Client: Which surface does this minibinder cover on 6-carboxy-5,6,7,8-tetrahydropterin synthase from Pseudomonadota?

The target sequence is: MFELSQTFAFDAAHTLKRQVSPEEAAGSRRIHGHTYTAEVIVRGERQADSGMVVDLAELRAVIAGIRNQLDHHFLDEVAGLGAPTLENLCVFIHERARQQIPQVSAVVVSRAAGDRCEYRPGPDHGAAA

The 79-residue starting binder is: GKESMREILDIPKDSKFFERLREQFKVLDIERVNNTAFFVVMDKDGNEYRIMVKMDDDGDILSVYVYDIKTGVDRERRR

Predicted complex (target, then binder):
Amino acid sequence: MFELSQTFAFDAAHTLKRQVSPEEAAGSRRIHGHTYTAEVIVRGERQADSGMVVDLAELRAVIAGIRNQLDHHFLDEVAGLGAPTLENLCVFIHERARQQIPQVSAVVVSRAAGDRCEYRPGPDHGAAA
Amino acid sequence: GKESMREILDIPKDSKFFERLREQFKVLDIERVNNTAFFVVMDKDGNEYRIMVKMDDDGDILSVYVYDIKTGVDRERRR
């Protein structure tokens, strides 16, 4: 059993919900912006004909498509993401990567200050979450 | 969607872009992440917009995307 991964970075922001009173918003921030790092992890055995678990060029192409949906965006406007949490970013990336590469087993999303979320759905050996 | 300048943001993408943006809108917040600047702004009618400005390393504007935020201000105006 092998695990391979590729990382990518994206710059994104999200807006904060407004408070009940506009006056309490004086000096308050409306936007949180971050550089995020995501790691897409594939797991499996080598295929007999290629010696590869997956073709990393194919994984890079899938990742590039996902990155284009996130990079330079307000995450509030990304369809299918929901609340712009690390957990939802992990799920968003995992679902879209796995649609094209079934061997995708986990996603990690992190940002500055050591904030990190790992999403590994289901038991390791076959159950989807 | 990624669109460049929209009609509602009729501001040329030149070195005076940010000055003109601040002249036409009340800037509620700004956040910059590397070469991307994120704005929340309000027009004189109380409509809010999210604006993303992508720049190159020289600070020249490459693209502008605008999203019209339907806010409680619109609901209050229509009451």
């Amino acid at each position: 059993m092998f695990e391979l991964s590729q990382t990518f970075a994206f710059d994104a922001a999200h807006t904060l919900k407004r408070q009940v009173s506009p006056e309490e918003a004086a000096g308050s921030r409306r936007i949180h912006g971050h550089t995020y790092t995501a790691e897409v992890i594939v797991r499996g055995e080598r295929q007999a004909d290629s010696g590869m678990v997956v073709d990393l060029a194919e994984l890079r192409a899938v990742i590039a498509g996902i990155r284009n949906q996130l990079d330079h965006h307000f995450l509030d406007e990304v369809a299918g993401l929901g609340a712009p949490t690390l957990e939802n970013l992990c799920v968003f990336i995992h679902e879209r990567a796995r649609q094209q590469i079934p061997q995708v087993s986990a996603v990690v999303v992190s940002r500055a200050a050591g904030d990190r979320c790992e999403y590994r759905p289901g038991p390791d050996h076959g159950a989807a979450a | 969607g990624k669109e460049s300048m929209r009609e509602i943001l009729d501001i040329p993408k030149d070195s005076k872009f940010f000055e003109r943006l601040r002249e036409q809108f009340k800037v509620l917040d700004i956040e910059r992440v590397n070469n991307t600047a994120f704005f929340v702004v309000m027009d004189k009618d109380g409509n809010e917009y999210r604006i993303m400005v992508k720049m190159d390393d020289d600070g020249d504007i490459l693209s502008v995307y605008v999203y019209d935020i339907k806010t409680g201000v619109d609901r209050e105006r229509r009451r």

Consultant: Its sheet lies across target strands bearing Asp11 to Thr15 and Ile31 to Thr35, loops bearing Arg29, Arg30 and His72 to Phe74, and the helical Asp76 and Glu77. All structures and binding outcomes here are predicted, not measured.

Client: The first trial changes binder glutamate 31 to phenylalanine and valine 40 to lysine. What happens?

Consultant: Glu31, on strand 1, forms a salt bridge with target Arg29 and a hydrogen bond to the Gly33 backbone. Val40, on strand 2, rests against target Arg30 and Ile31. The variant ranks far lower than the parent, meaning the best design so far, and is dropped. It has no reliable pose; losing an acid and adding a base near arginines may be responsible.

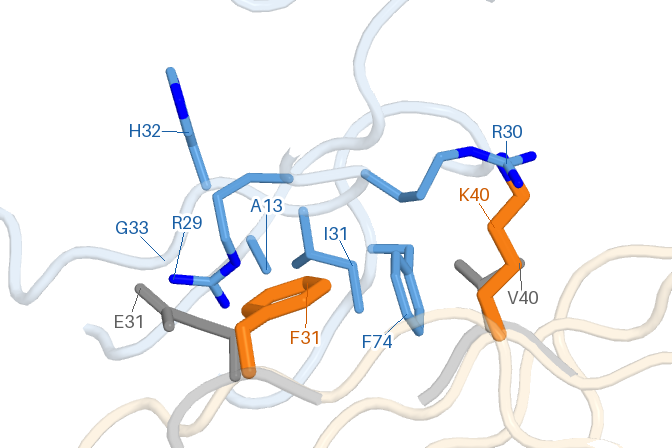
Glutamate 31 to phenylalanine and valine 40 to lysine on the parent's pose, with old side chains gray, new ones orange, and target residues including Arg29 and Ile31 blue. These views use one predicted model apiece and draw its polar contacts as dashes; a bond that most other predictions lack is treated as absent in the text.

Client: What about glutamate 31 to threonine, arginine 50 to isoleucine and tyrosine 67 to lysine?

Consultant: Besides Glu31's bonds, this involves strand 3's Arg50, which pairs with target Asp76 and Glu77, and strand 4's Tyr67, which touches that same glutamate. Computed binding goes down sharply. The pose shifts, with Thr31 touching only target Ile31, and Ile50 only target Phe74. The lost salt bridges probably contribute.

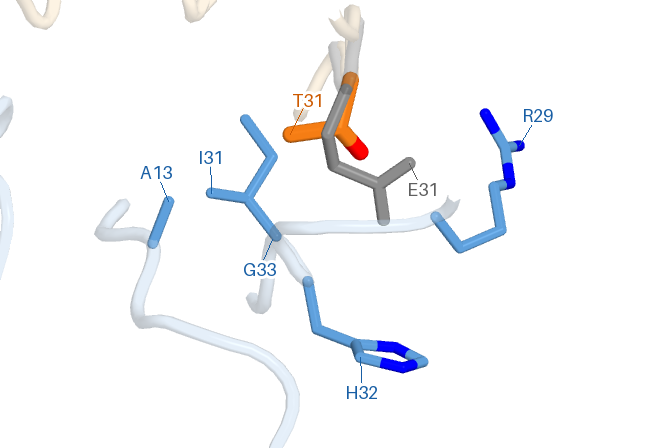
Glutamate 31 to threonine, near target Arg29, Ile31 and Gly33.

Client: And tyrosine 67 to glycine alone?

Consultant: Removing the ring that lies against target Glu77 is predicted to be neutral, so the parent stays. Glycine hardly reaches Glu77, suggesting that this contact is dispensable.

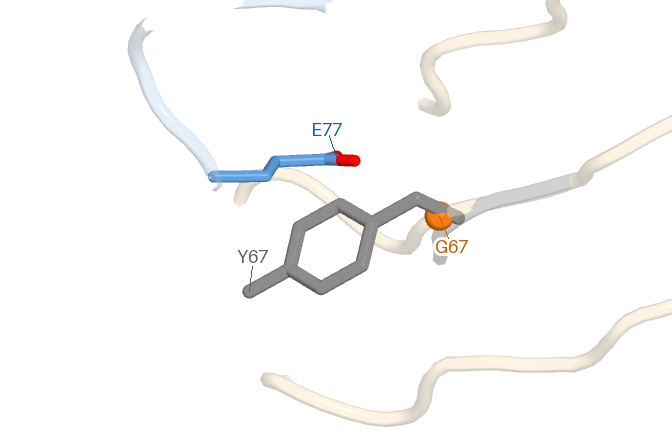
Tyrosine 67 to glycine, beside target Glu77.

Client: How does aspartate 29 to threonine fare?

Consultant: Asp29, on strand 1, pairs with target Arg29 and hydrogen-bonds to the backbone of Arg30 and Ile31. The substitution is predicted to be strongly deleterious. No dependable pose emerges, but an uncharged, branched side chain plausibly cannot replace a carboxylate that serves both arginine and backbone.

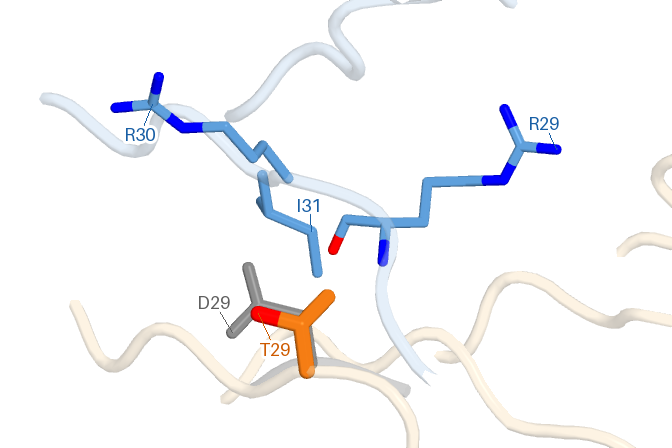
Aspartate 29 to threonine, near target Arg29, Arg30 and Ile31.

Client: What of phenylalanine 38 to valine?

Consultant: Phe38, on strand 2, nestles among target Ala12, Ala13, Ile31, His72, His73 and Phe74. The variant is predicted to bind much more weakly, and its placement is uncertain. Valine is probably too small to fill this largely nonpolar patch.

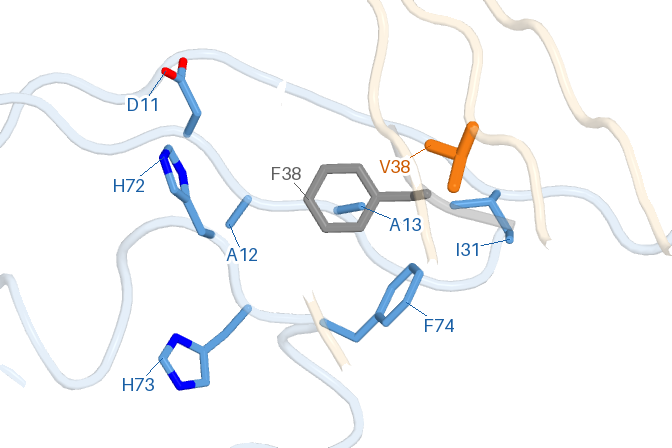
Phenylalanine 38 to valine, among target Ala13, Ile31 and Phe74.

Client: Suppose we combine aspartate 29 to glycine with asparagine 34 to glycine?

Consultant: Asp29 holds the target's arginine loop, while Asn34, in a binder loop, hydrogen-bonds to target Asp11 and Thr35. This ranks far lower. Both glycines only graze those partners. Lost polar bonds and added flexibility could each matter.

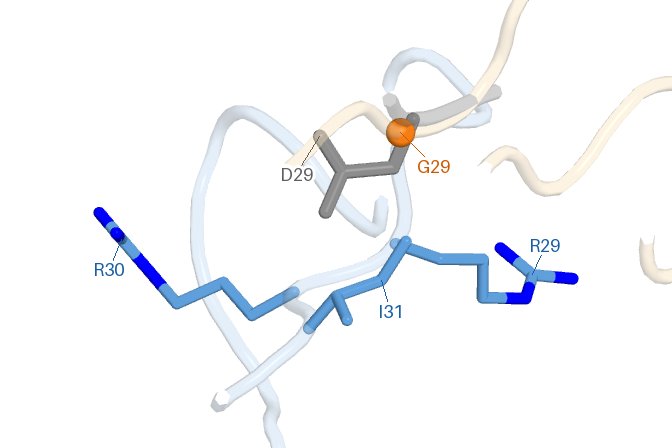
Aspartate 29 to glycine, near target Arg29, Arg30 and Ile31.

Client: And glutamate 31 to phenylalanine, threonine 36 to glutamine and tyrosine 67 to histidine?

Consultant: Glu31 pairs with target Arg29, strand 2's Thr36 hydrogen-bonds to target His72, and Tyr67 meets target Glu77. The combination underperforms badly in silico. Gln36 and His67 hydrogen-bond to their respective partners, but Phe31 offers only packing, and in the shifted pose binder Asp29 loses its salt bridge too. Weaker polar attachment along strand 1 is a likely cause.

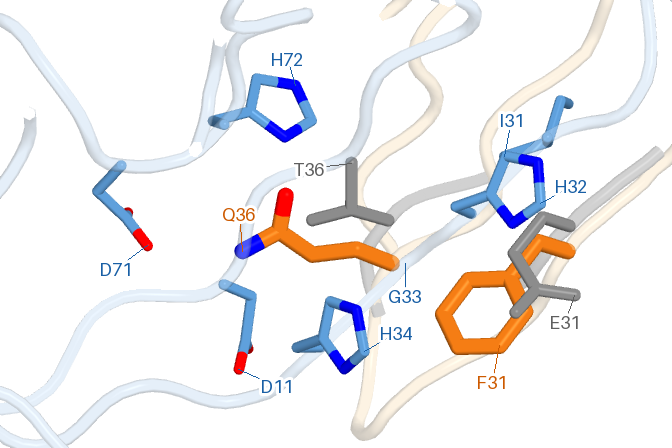
Glutamate 31 to phenylalanine and threonine 36 to glutamine, near target Ile31, Gly33 and His72.

Client: What does lysine 54 to histidine do?

Consultant: Lys54, on strand 3, leans on target His72. The substitution is predicted to be beneficial, and this variant becomes the parent. His54 keeps the packing and adds a hydrogen bond to His72, probably because its compact ring holds a nitrogen at a suitable distance.

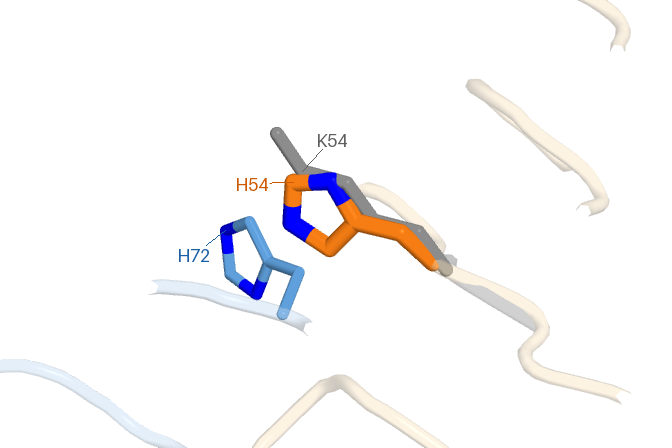
Lysine 54 to histidine, beside target His72.

Client: How about phenylalanine 38 to methionine?

Consultant: This replaces the ring between target Ala13, Ile31 and Phe74. Computed binding goes down steeply, with no trustworthy pose. Taken with valine, it suggests that hydrophobicity is insufficient and the patch favors a broad, rigid ring.

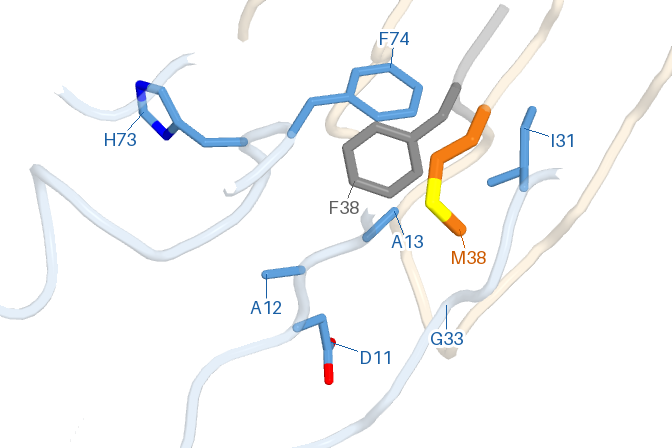
Phenylalanine 38 to methionine, among target Ala13, Ile31 and Phe74.

Client: And threonine 36 to histidine with phenylalanine 39 to alanine?

Consultant: Thr36 bonds to target His72, whereas Phe39, on the same strand, only skims target Ile31 and Phe74. The pair ranks lower. His36 hydrogen-bonds to target Asp11 and His72, but the pose moves and binder His54 loses its hydrogen bond. Either crowding near His72 or poorer support within the binder might explain it.

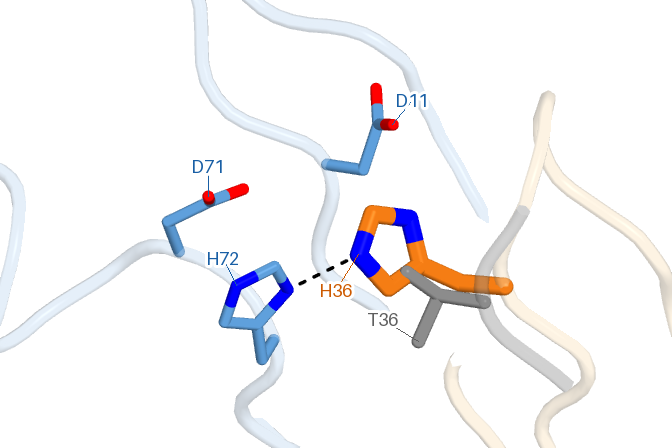
Threonine 36 to histidine, near target Asp11 and His72.

Client: What follows from glutamate 48 to leucine?

Consultant: Glu48, on strand 3, forms a salt bridge with target Arg30. The variant is predicted to bind more weakly. Leucine touches target Arg29 instead, the binder shifts, and its Glu31 also loses a salt bridge. The arginine loop appears to prefer an acidic partner.

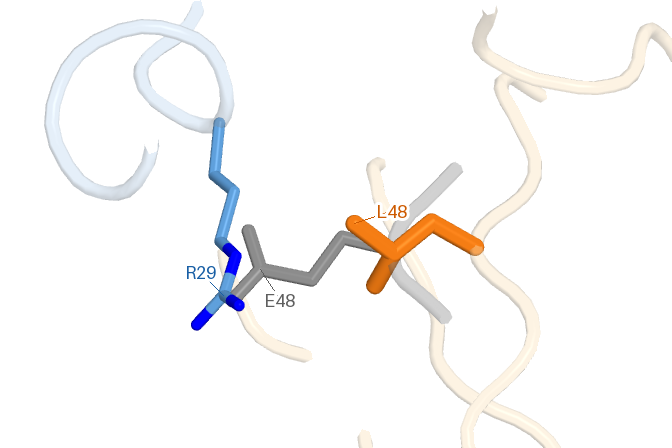
Glutamate 48 to leucine beside target Arg29, with the parent laid onto the new pose.

Client: What about isoleucine 30 to glutamate with phenylalanine 39 to leucine?

Consultant: In this parent, both binder residues have only marginal contact with target Ile31. The variant ranks far lower and cannot be placed reliably. Interface contacts do not explain this; a new charge might disturb the binder's own packing.

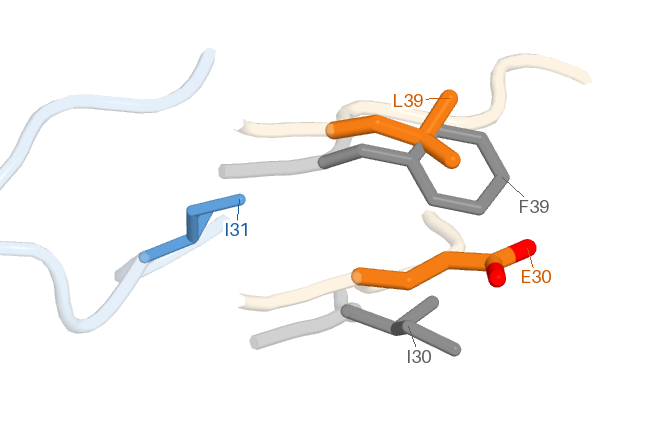
Isoleucine 30 to glutamate and phenylalanine 39 to leucine, near target Ile31.

Client: And tyrosine 67 to glutamine?

Consultant: Tyr67 still rests on target Glu77. Computed binding is essentially unchanged, and the parent is kept. Glutamine makes the same contact, again suggesting little need for the ring.

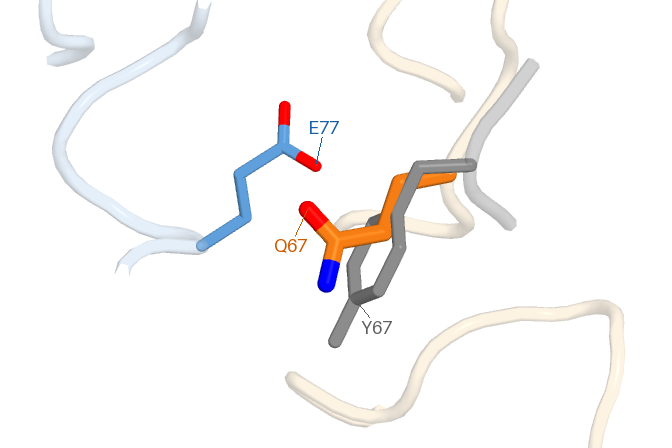
Tyrosine 67 to glutamine, beside target Glu77.

Client: How do aspartate 29 to leucine, phenylalanine 38 to proline and phenylalanine 39 to leucine fare together?

Consultant: Asp29 bonds to the target backbone, Phe38 fills the nonpolar patch, and Phe39 is peripheral. The set is predicted to be highly deleterious, with no credible pose. Leucine cannot reproduce aspartate's hydrogen bonds, and proline removes the aromatic ring while probably distorting the strand.

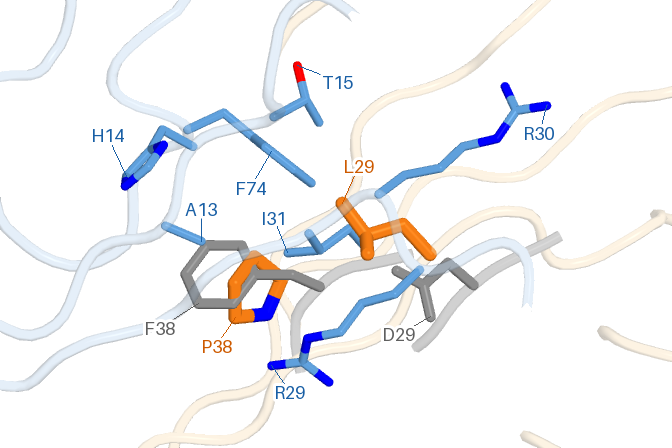
Phenylalanine 38 to proline and aspartate 29 to leucine on the parent's pose, near target Arg29, Ile31 and Phe74.

Client: What about valine 40 to isoleucine?

Consultant: Val40 touches target Ile31 in this parent. The variant ranks about level and is not carried forward. Isoleucine also reaches target Arg30, so there seems to be room for an extra methyl group but little reward.

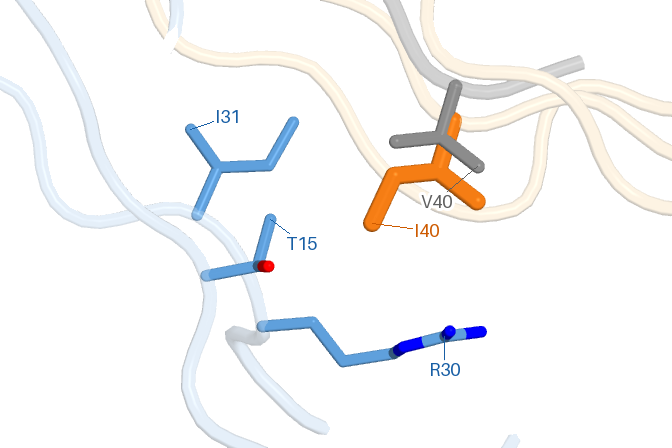
Valine 40 to isoleucine, near target Thr15, Arg30 and Ile31.

Client: And isoleucine 51 to valine with tyrosine 65 to arginine?

Consultant: Ile51, on strand 3, scarcely meets target Phe74, and Tyr65, on strand 4, just brushes target Glu77. The pair outperforms the parent in silico and replaces it. Val51 stays marginal, while Arg65 hydrogen-bonds to the target's His72 backbone and lies against His73. Arginine's long reach is a plausible explanation, although neither substitution is tested alone.

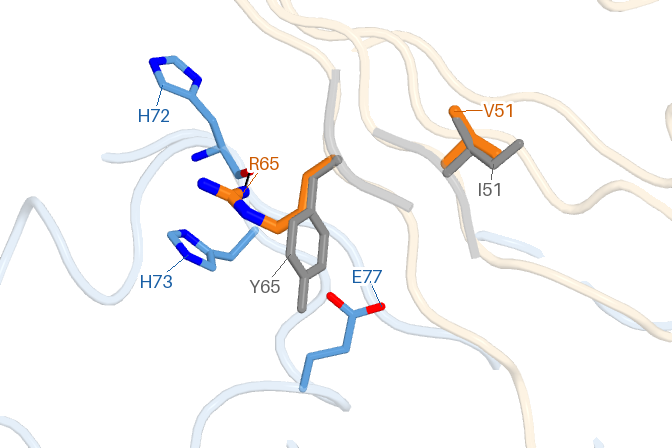
Tyrosine 65 to arginine and isoleucine 51 to valine, with target His72, His73 and Glu77.

Client: What happens with aspartate 29 to glutamate, glutamate 31 to histidine and threonine 36 to isoleucine?

Consultant: The old residues hydrogen-bond to target Ile31, Gly33 and His72, respectively. Computed binding goes down a long way. In the shifted pose His31 keeps its backbone bond, but Glu29 and Ile36 only pack. Length may matter as well as charge at position 29, though the effects cannot be separated.

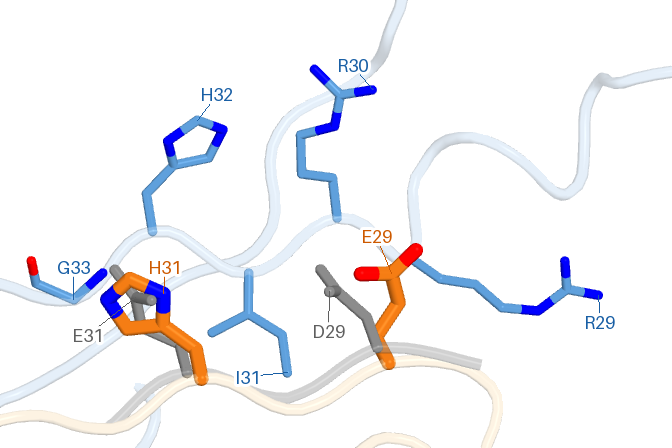
Aspartate 29 to glutamate and glutamate 31 to histidine, near target Arg29, Ile31 and Gly33.

Client: And phenylalanine 39 to leucine, tyrosine 67 to glycine and aspartate 74 to threonine?

Consultant: Phe39 is peripheral, Tyr67 touches target Glu77, and binder Asp74, on strand 5, has no persistent target contact. The variant is predicted to bind more tightly and becomes the parent. Leu39 and Gly67 hardly touch the target, but Thr74 settles against target Glu77, and binder Arg50 gains packing there and on target Thr15. Removing an acid near Glu77 may ease repulsion, though no single substitution can be credited.

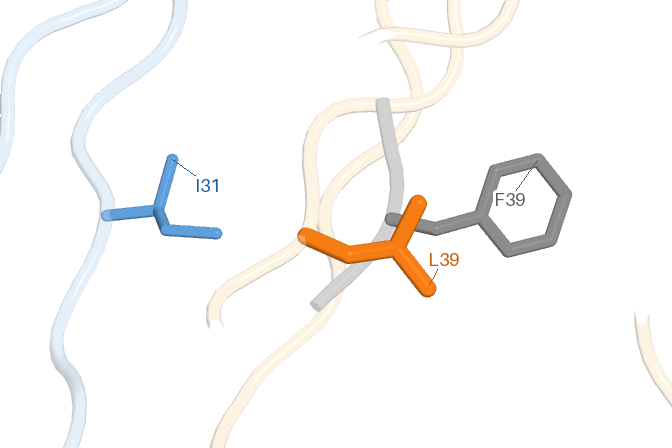
Phenylalanine 39 to leucine, near target Ile31.

Client: What about glutamate 31 to tyrosine, threonine 36 to asparagine and arginine 50 to valine?

Consultant: Glu31 pairs with target Arg29, Thr36 bonds to target His72, and Arg50 engages target Thr15, Phe74, Asp76 and Glu77. This ranks far lower. Asn36 hydrogen-bonds to target Asp11 and His72, but Tyr31 and Val50 merely pack, which probably cannot repay the lost salt bridges.

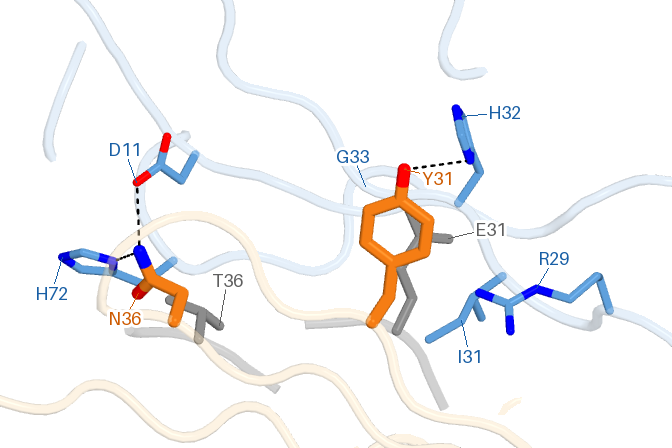
Glutamate 31 to tyrosine and threonine 36 to asparagine, near target Asp11, Arg29 and His72.

Client: Which design ranks highest overall?

Consultant: The one carrying Leu39, Val51, His54, Arg65, Gly67 and Thr74, which is predicted to bind far more tightly than the start and has a confidently modelled interface.

Its sequence is: GKESMREILDIPKDSKFFERLREQFKVLDIERVNNTAFLVVMDKDGNEYRVMVHMDDDGDILSVRVGDIKTGVTRERRR

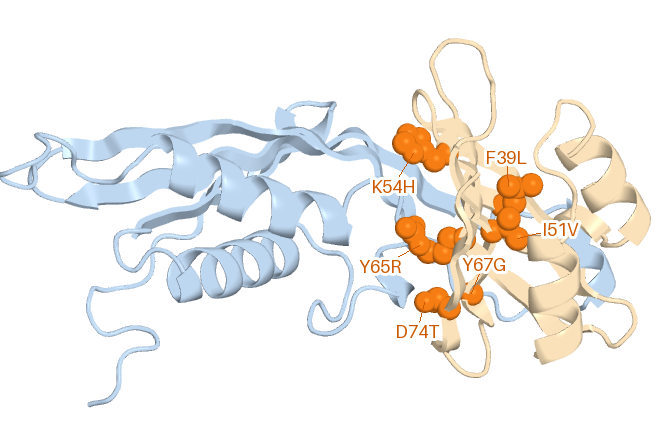
The final complex, with the target pale blue, the binder pale orange, and side chains that differ from the start as orange spheres.

Client: So what does this target want from a binder?

Consultant: The predictions favor an aromatic center surrounded by matched polar groups. Binder Phe38 fills the nonpolar patch, while Asp29 and Glu48 meet the target's arginine loop, and single substitutions support all three. Glu31 facing target Arg29, Asn34 facing target Asp11 and Thr35, and Arg50 facing target Asp76 and Glu77 also look valuable, though that evidence comes from combined changes. Around target His72, the predictions favor hydrogen-bonding side chains: His54 most directly, and probably Thr36 and Arg65.

Binder position 67 tolerates glycine or glutamine, and position 40 accepts isoleucine. The predictions disfavor replacing the ring at 38 with an aliphatic side chain, or trading the charged anchors for neutral ones, even when the replacements make new contacts.